# Mutating a nanobody against a restriction endonuclease

Target, from a Streptomyces lonarensis restriction endonuclease: MSPTAFEEACAELLVRDGFLDVRRVGGSGDLAADVLARDGEGRRVVVQCKRYLSPVGSGHLQRFNGTAVPEHGADLAVMVGLSGFTAPARAFAARHGIALVGDEELARWAVGTPLRAVLARPPDGGG

Starting nanobody: QVQLQESGGGLVQAGGSLRLSCAVSGSVSRIFLLGWYRQAPGKQREFVASIERDGSTNYRDSVKGRFTISRDNAKNTVYLQMNSLKPEDTAVYYCNAVLKDTSGGIVYTHYWGQGTQVTVSS

Modelled complex:
């Protein structure tokens, strides 16, 4: 699966989940955003997709943090990492409110669990 | 381009049922996803249900088990069967079609019907 195909798959999952105004912003100069959308509350969702064979490092999170709000107006910044994230990347994301979809989250998302549930603990599934 | 026309809305008592219909015309073979959204006064439009080309369905958690989306390809019609209705289901319900446009980047364009009012009284 190419990086472009990976971004398209993420966009299609957002459409499946009921997000609006979904678009893949391809090409050079996209300032660290691959997919844009709006959720059901009108919030801007900015997604960056990393199709790396190894876990995504904190440098990528730092760059994304610097562009998601000022360049794209993100209310929710999400990074998708096909092979997950390093511990420093996860720590950075937690400090700065970046939602992470690693390999385990992506597997659940792909088979039918909506993104909101993937990123949040269901009340009855609190264990 | 597609055109969408909803019908089947109305007033119903809590616990009752309604079946919404949406007639779809135009470039129907190009539809990526069909679905239903709803909007209550003073609230944002929210996703209710969708059905993919392969028949796979997706639901908002609050309606799962009570609402069923289906389609009839011969009639180009999508349905929403709403059972066990609650006052909080009161809203204008919108039929939605999503087409994938690849002429520049990739954009998922939503086409909307005019909406049909569903009112659930307690």
């Amino acid at each position: 699966m190419s990086p472009t195909a990976f971004e398209e798959a993420c966009a299609e999952l957002l459409v499946r989940d009921g997000f609006l105004d979904v678009r893949r912003v391809g090409g050079s100069g996209d300032l660290a955003a691959d997919v844009l959308a709006r959720d059901g509350e009108g919030r801007r969702v900015v997604v960056q997709c990393k199709r790396y064979l190894s876990p995504v490092g904190s440098g990528h999170l730092q760059r994304f943090n610097g562009t998601a709000v000022p360049e794209h107006g993100a209310d929710l910044a999400v990074m998708v990492g096909l092979s997950g994230f390093t511990a420093p990347a996860r720590a950075f994301a937690a400090r700065h409110g970046i939602a992470l979809v690693g390999d385990e989250e992506l597997a659940r998302w792909a088979v039918g669990t909506p993104l909101r549930a993937v990123l949040a603990r269901p009340p009855d599934g609190g264990g | 381009q597609v055109q969408l026309q909803e019908s089947g809305g109305g007033l119903v008592q809590a616990g009752g049922s309604l079946r919404l219909s949406c007639a779809v015309s135009g470039s129907v073979s190009r539809i990526f996803l069909l679905g239903w959204y709803r909007q209550a006064p003073g609230k944002q439009r929210e996703f209710v249900a969708s059905i993919e080309r392969d028949g796979s369905t997706n639901y908002r958690d609050s309606v799962k088990g009570r609402f069923t989306i289906s389609r009839d390809n011969a009639k180009n019609t999508v349905y929403l069967q709403m059972n066990s209705l609650k006052p909080e289901d009161t809203a204008v319900y919108y039929c939605n079609a999503v087409l994938k446009d690849t002429s520049g980047g990739i954009v998922y364009t939503h086409y909307w019907g005019q909406g049909t009012q569903v009112t659930v009284s307690s």

The site spans a target helix bearing Glu8, Glu12, Val15 and Arg16, and the loop from Gly18 to Arg24. The binder's CDR3 runs along that loop, supported by CDR1, CDR2 and the framework. Numbering is sequential along each chain, not an antibody scheme.

All structures and binding effects are computed, not measured, and may be mistaken. Each mutant is built on the best design so far, called the template, and compared with it.

## 1. L33D/S50R/G105R

Q: Binder Leu33 touches target Val15, Ser50 hydrogen-bonds to target Arg16's backbone, and Gly105 has no steady partner. Should L33D/S50R/G105R raise, lower or preserve binding?

A: Lower it sharply, by prediction, leaving no reliable pose. A charge beside hydrophobic target Val15 may be costly, but either arginine could also be responsible.

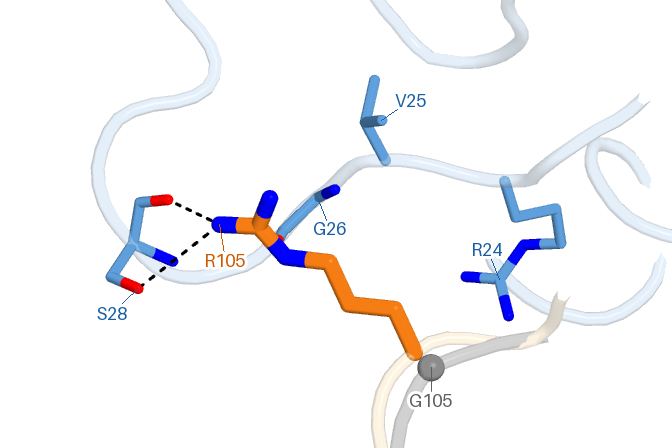
G105R near target Arg24, Val25, Gly26 and Ser28, with the old residue gray, the new orange and the target's blue. Each close-up shows one of several predicted models, with close polar atoms joined by dashes; some don't hold up in repeat predictions, and the text doesn't count them.

## 2. K100H/Y108M

Q: Binder Lys100 forms salt bridges with target Glu8 and Glu12, while Tyr108 covers target Ala11, Glu12, Val15 and Val22. After K100H/Y108M, is modelled binding more or less avid?

A: Far less avid, it seems, with no dependable complex predicted. Losing the positive charge, the broad ring or both could explain it.

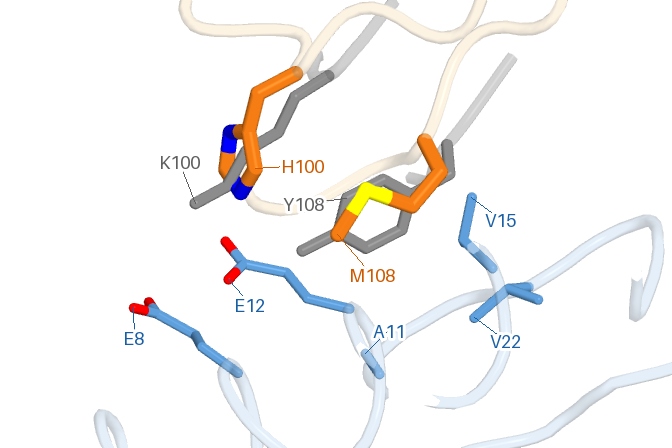
K100H/Y108M with target Glu8, Glu12, Val15 and Val22.

## 3. V98I/Y108N

Q: Binder Val98 and Tyr108 both touch target Val15. If only predicted improvements are worth making, does V98I/Y108N qualify?

A: It doesn't; predicted binding falls steeply and the binder's placement is uncertain. Small, polar asparagine probably cannot replace the ring, though V98I is not tested alone.

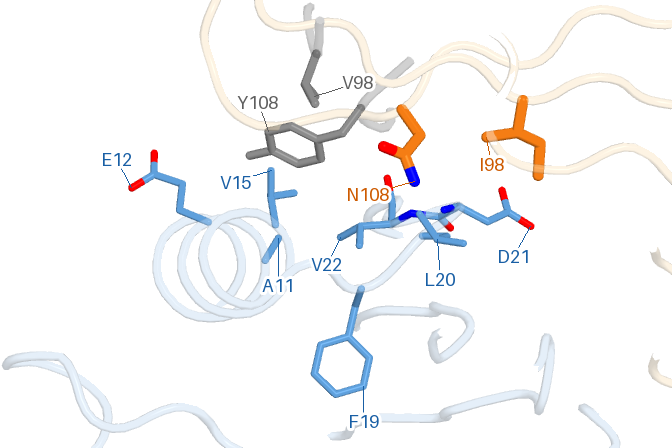
V98I/Y108N with target Ala11, Glu12, Val15 and Val22.

## 4. E52D/N58W

Q: Binder Glu52 grazes target Arg16, and binder Asn58 rests against it. Could E52D/N58W weaken the interaction?

A: Unlikely; predicted binding stays similar, and the template stands. Binder Asp52 has no steady contact, Trp58 still meets target Arg16, and Gln44 picks up target Gly40. The larger side chain at 58 finds no new partner, which may be why little changes.

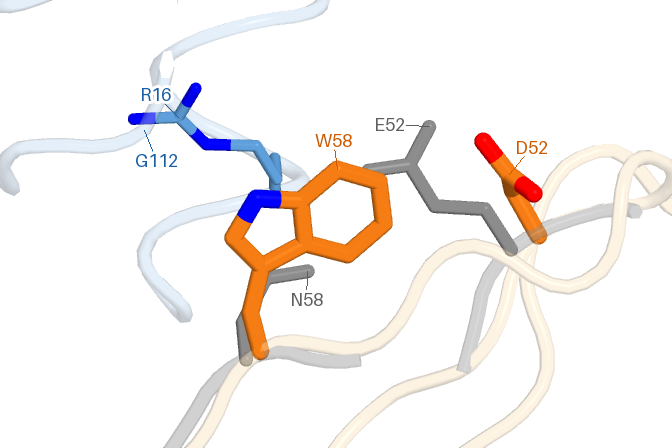
E52D/N58W with target Arg16 and Gly112.

## 5. F32W

Q: Binder Phe32 lies against target Glu12 and Val15. Were the binder to carry F32W, how would it fare?

A: Likely far worse than the template, with no convincing pose predicted. This single mutation suggests that tryptophan's double ring is too bulky here against the helix.

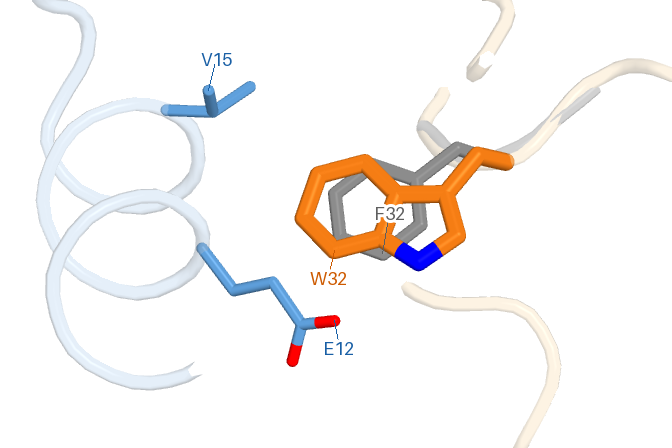
F32W with target Glu12 and Val15.

## 6. N58Y/Y108F

Q: Consider N58Y/Y108F. Binder Asn58 touches target Arg16, while Tyr108 lies on the helix and shares a backbone hydrogen bond with target Val22. Does predicted binding rise, fall or hold?

A: It is predicted to rise, making this the template. Binder Phe108 keeps the old contacts, and Tyr58 reaches target Gly112 as well as Arg16. That reach may explain the gain, though neither mutation is isolated.

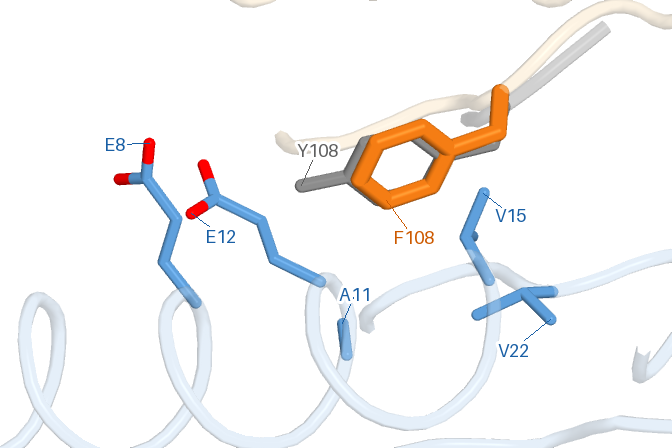
Y108F with target Ala11, Glu12, Val15 and Val22.

## 7. H110L

Q: Binder His110 rests on target Leu20. After H110L, is modelled binding more or less avid?

A: Far less avid in the model, and no reliable pose remains. Pairing two leucines looks reasonable, so the contacts do not explain this. The position may prefer a polar side chain.

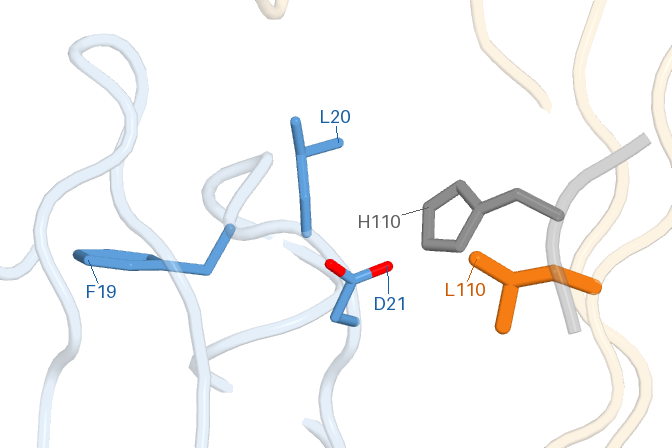
H110L with target Phe19, Leu20 and Asp21.

## 8. I106V

Q: Binder Ile106 touches target Glu8 and Arg24, pairing backbones with the latter. Does I106V qualify as an improvement?

A: It doesn't; predicted binding is about flat, so the template stays. Binder Val106 keeps those contacts, although Tyr37 stops packing against target Gly18. Isoleucine's extra carbon appears dispensable.

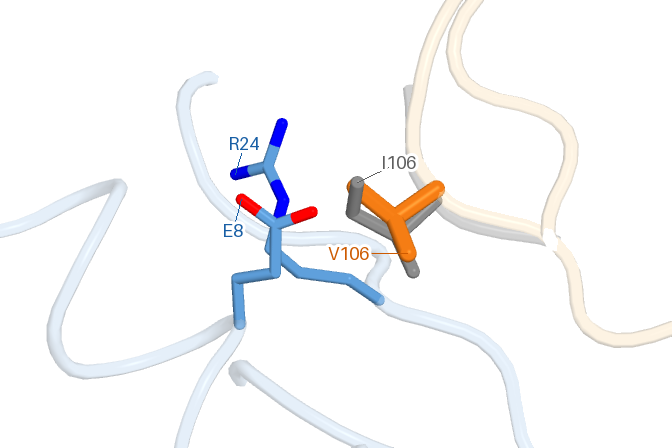
I106V with target Glu8 and Arg24.

## 9. I106F/H110N

Q: Binder Ile106 meets target Glu8 and Arg24, and His110 meets target Leu20. Could I106F/H110N weaken the interaction?

A: Unlikely; it is predicted to strengthen it, and becomes the template. Binder Phe106 adds target Glu7, Ala11, Arg23 and Val35 to its partners. Binder Asn110 only brushes target Leu20 and Asp21, and binder Ser50 loses its hydrogen bond. Broader packing may outweigh those losses, but the credit cannot be divided.

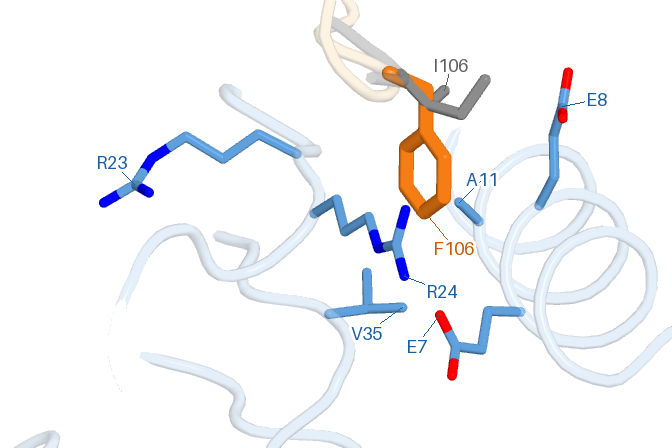
I106F with target Glu7, Glu8, Ala11, Arg23, Arg24 and Val35.

## 10. F32H/V107W

Q: Binder Phe32 touches target Glu12 and Val15, and Val107 touches target Arg23. How would F32H/V107W fare?

A: Worse than the template, by prediction. Binder Trp107 keeps its partner, but His32 hardly reaches the helix. Binder Lys100 also loses target Glu8, and Phe106 loses target Glu7. Smaller, more polar histidine may pack poorly, though the tryptophan could contribute.

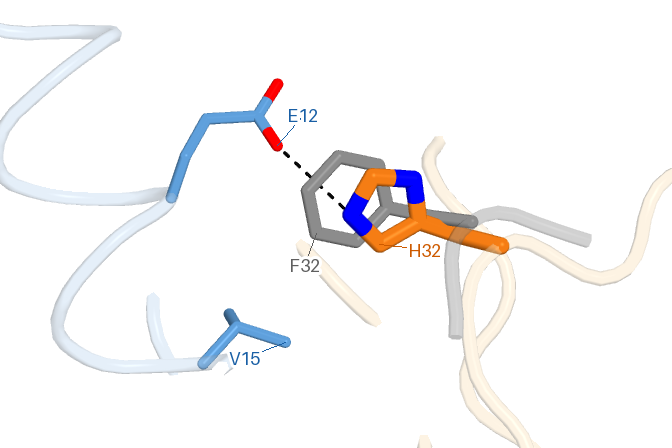
F32H with target Glu12 and Val15.

## 11. E52R/F106V/F108Y

Q: Binder Glu52 grazes target Arg16, while binder Phe106 and Phe108 both span helix and loop. Should E52R/F106V/F108Y raise, lower or preserve binding?

A: Raise it, by prediction, and all three mutations carry forward. Binder Tyr108 now hydrogen-bonds to target Glu8, and Tyr58 to target Gly112's backbone. Binder Val106 retains only target Arg24, and Arg52 skims target Glu12. The new bonds, perhaps with a positive charge near the acidic helix, may offset the reduced packing.

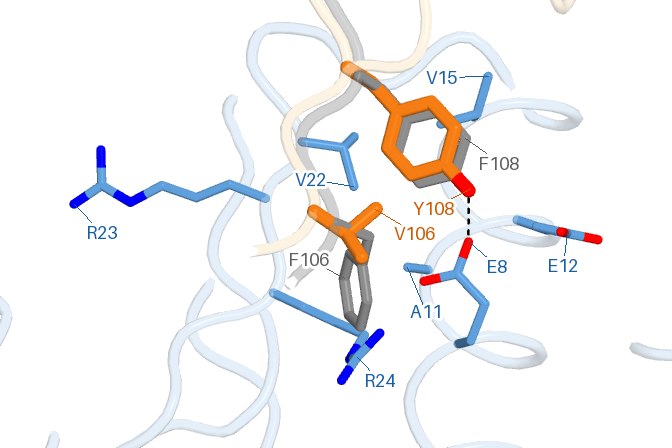
F106V/F108Y with target Glu8, Val15, Val22 and Arg24.

## 12. L33A/V107Y/Y108V

Q: Binder Leu33 touches target Val15, Val107 touches target Arg23, and Tyr108 engages target Glu8, Val15 and Val22. After L33A/V107Y/Y108V, is modelled binding more or less avid?

A: Much less avid, it seems, with no trustworthy complex predicted. Shrinking two side chains around target Val15 plausibly uncovers it; the effect of V107Y is unknown.

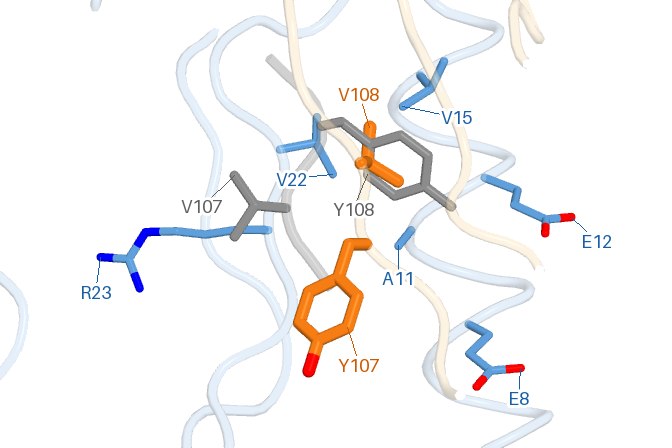
V107Y/Y108V with target Glu8, Val15, Val22 and Arg23.

## 13. F32Y

Q: Binder Phe32 sits against target Glu12 and Val15. On a budget that covers only improvements, does F32Y qualify?

A: It qualifies; predicted binding goes up, and this becomes the template. Binder Tyr32 packs against target Val15 alone, so the contacts do not explain the gain. Given the tryptophan and histidine mutants, a six-membered ring seems to fit best.

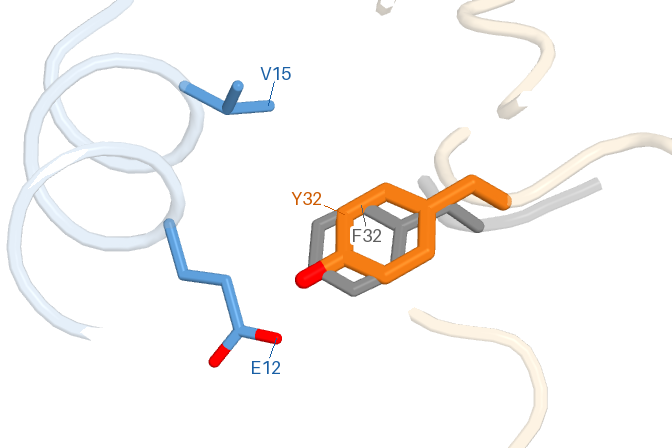
F32Y with target Glu12 and Val15.

## 14. S50P/Y58L/V107A

Q: Binder Ser50 grazes target Arg16, Tyr58 engages target Arg16 and Gly112, and Val107 meets target Arg23. Could S50P/Y58L/V107A weaken the interaction?

A: Yes, the predicted loss is large. Binder Pro50 still grazes its partner, Leu58 packs but loses the bond to target Gly112, and Ala107 scarcely reaches the loop. Binder Phe47 gains target Asp17, but binder Lys100 and Tyr108 lose their bonds to target Glu8. The missing polar links may account for the drop.

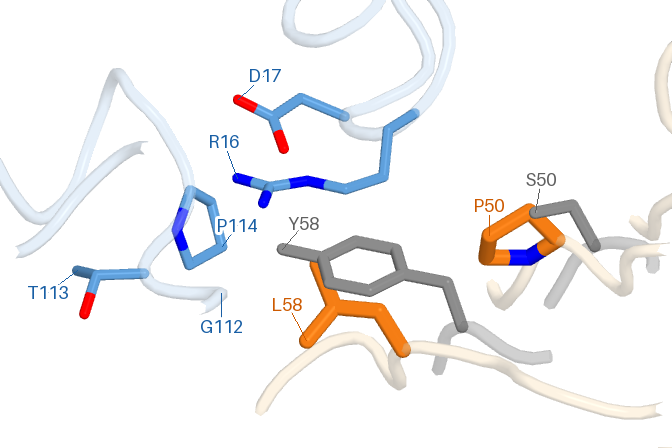
S50P/Y58L with target Arg16, Asp17 and Gly112.

## 15. L33Y/Y58W/V106P

Q: Binder Leu33 now only brushes target Val15, Tyr58 bonds to target Gly112, and Val106 touches target Glu8 and Arg24. How would L33Y/Y58W/V106P fare?

A: It is expected to bind worse than the template. Binder Tyr33 lies against target Val15 and Arg16, and binder Pro106 keeps the old contacts, but Trp58 loses the hydrogen bond. Binder Tyr32 and Tyr108 bond to target Glu12, while target Glu8 loses its salt bridge and hydrogen bond. This rearrangement may cost more than it returns.

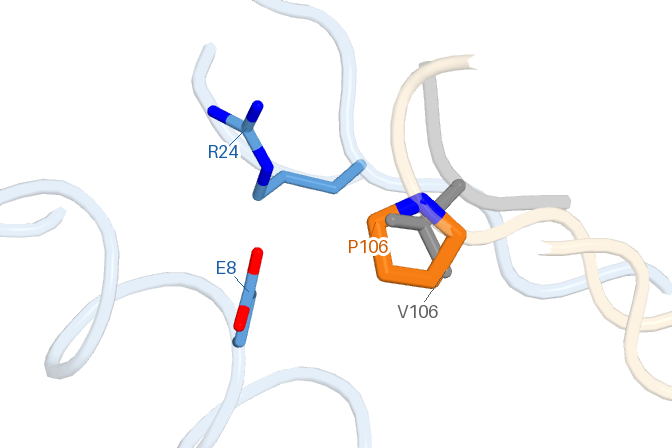
V106P with target Glu8 and Arg24.

## 16. Y58R/Y108T

Q: Consider Y58R/Y108T. Binder Tyr58 bonds to target Gly112, and Tyr108 to target Glu8 and Val22. Does predicted binding rise, fall or hold?

A: It falls steeply in the model, with no credible pose. Threonine probably covers too little of the helix, and binder Arg58 may repel target Arg16.

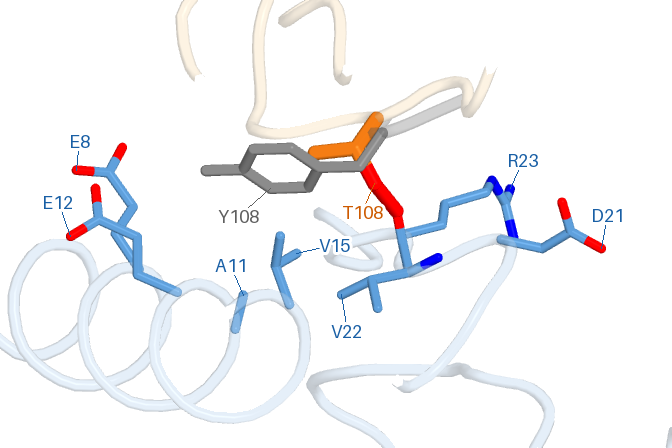
Y108T with target Glu8, Glu12, Val15 and Val22.

## The resulting design

Mutant 13 is the best overall, predicted to bind far better than the start, with a confidently modelled interface. It carries F32Y/E52R/N58Y/I106V/H110N.

Final sequence: QVQLQESGGGLVQAGGSLRLSCAVSGSVSRIYLLGWYRQAPGKQREFVASIRRDGSTYYRDSVKGRFTISRDNAKNTVYLQMNSLKPEDTAVYYCNAVLKDTSGGVVYTNYWGQGTQVTVSS

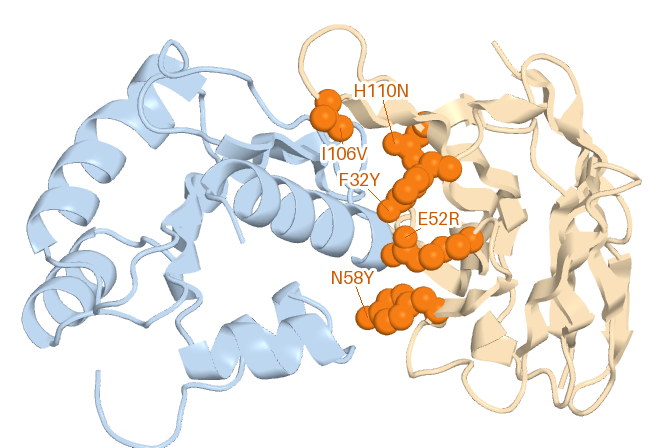
The final complex, with the target pale blue, the binder pale orange and side chains that differ from the start as orange spheres.

## What this target wants

The predictions favor a CDR3 whose positions 106 and 108 pair backbones with target Arg24 and Val22. Binder position 108 suits tyrosine or phenylalanine over target Val15 and Val22, whereas 106 accepts valine, isoleucine or phenylalanine. Binder Lys100 supplies a positive charge for target Glu8.

They also favor tyrosine at binder position 32, against target Val15, and at 58, where it can both lie on target Arg16 and bond to target Gly112. Polar histidine or asparagine suits binder position 110; the final Asn110 touches target Leu20 and bonds to target Asp21's backbone. The binder's framework aromatics Tyr37, Phe47 and Trp112 cover target Gly18 and Leu20, though none is varied.

The clearest predicted things to avoid are tryptophan at binder position 32 and leucine at 110, each tested alone. Every mutant without an aromatic ring at 108 also fares far worse, as do those with leucine or arginine at 58, although each carries other mutations.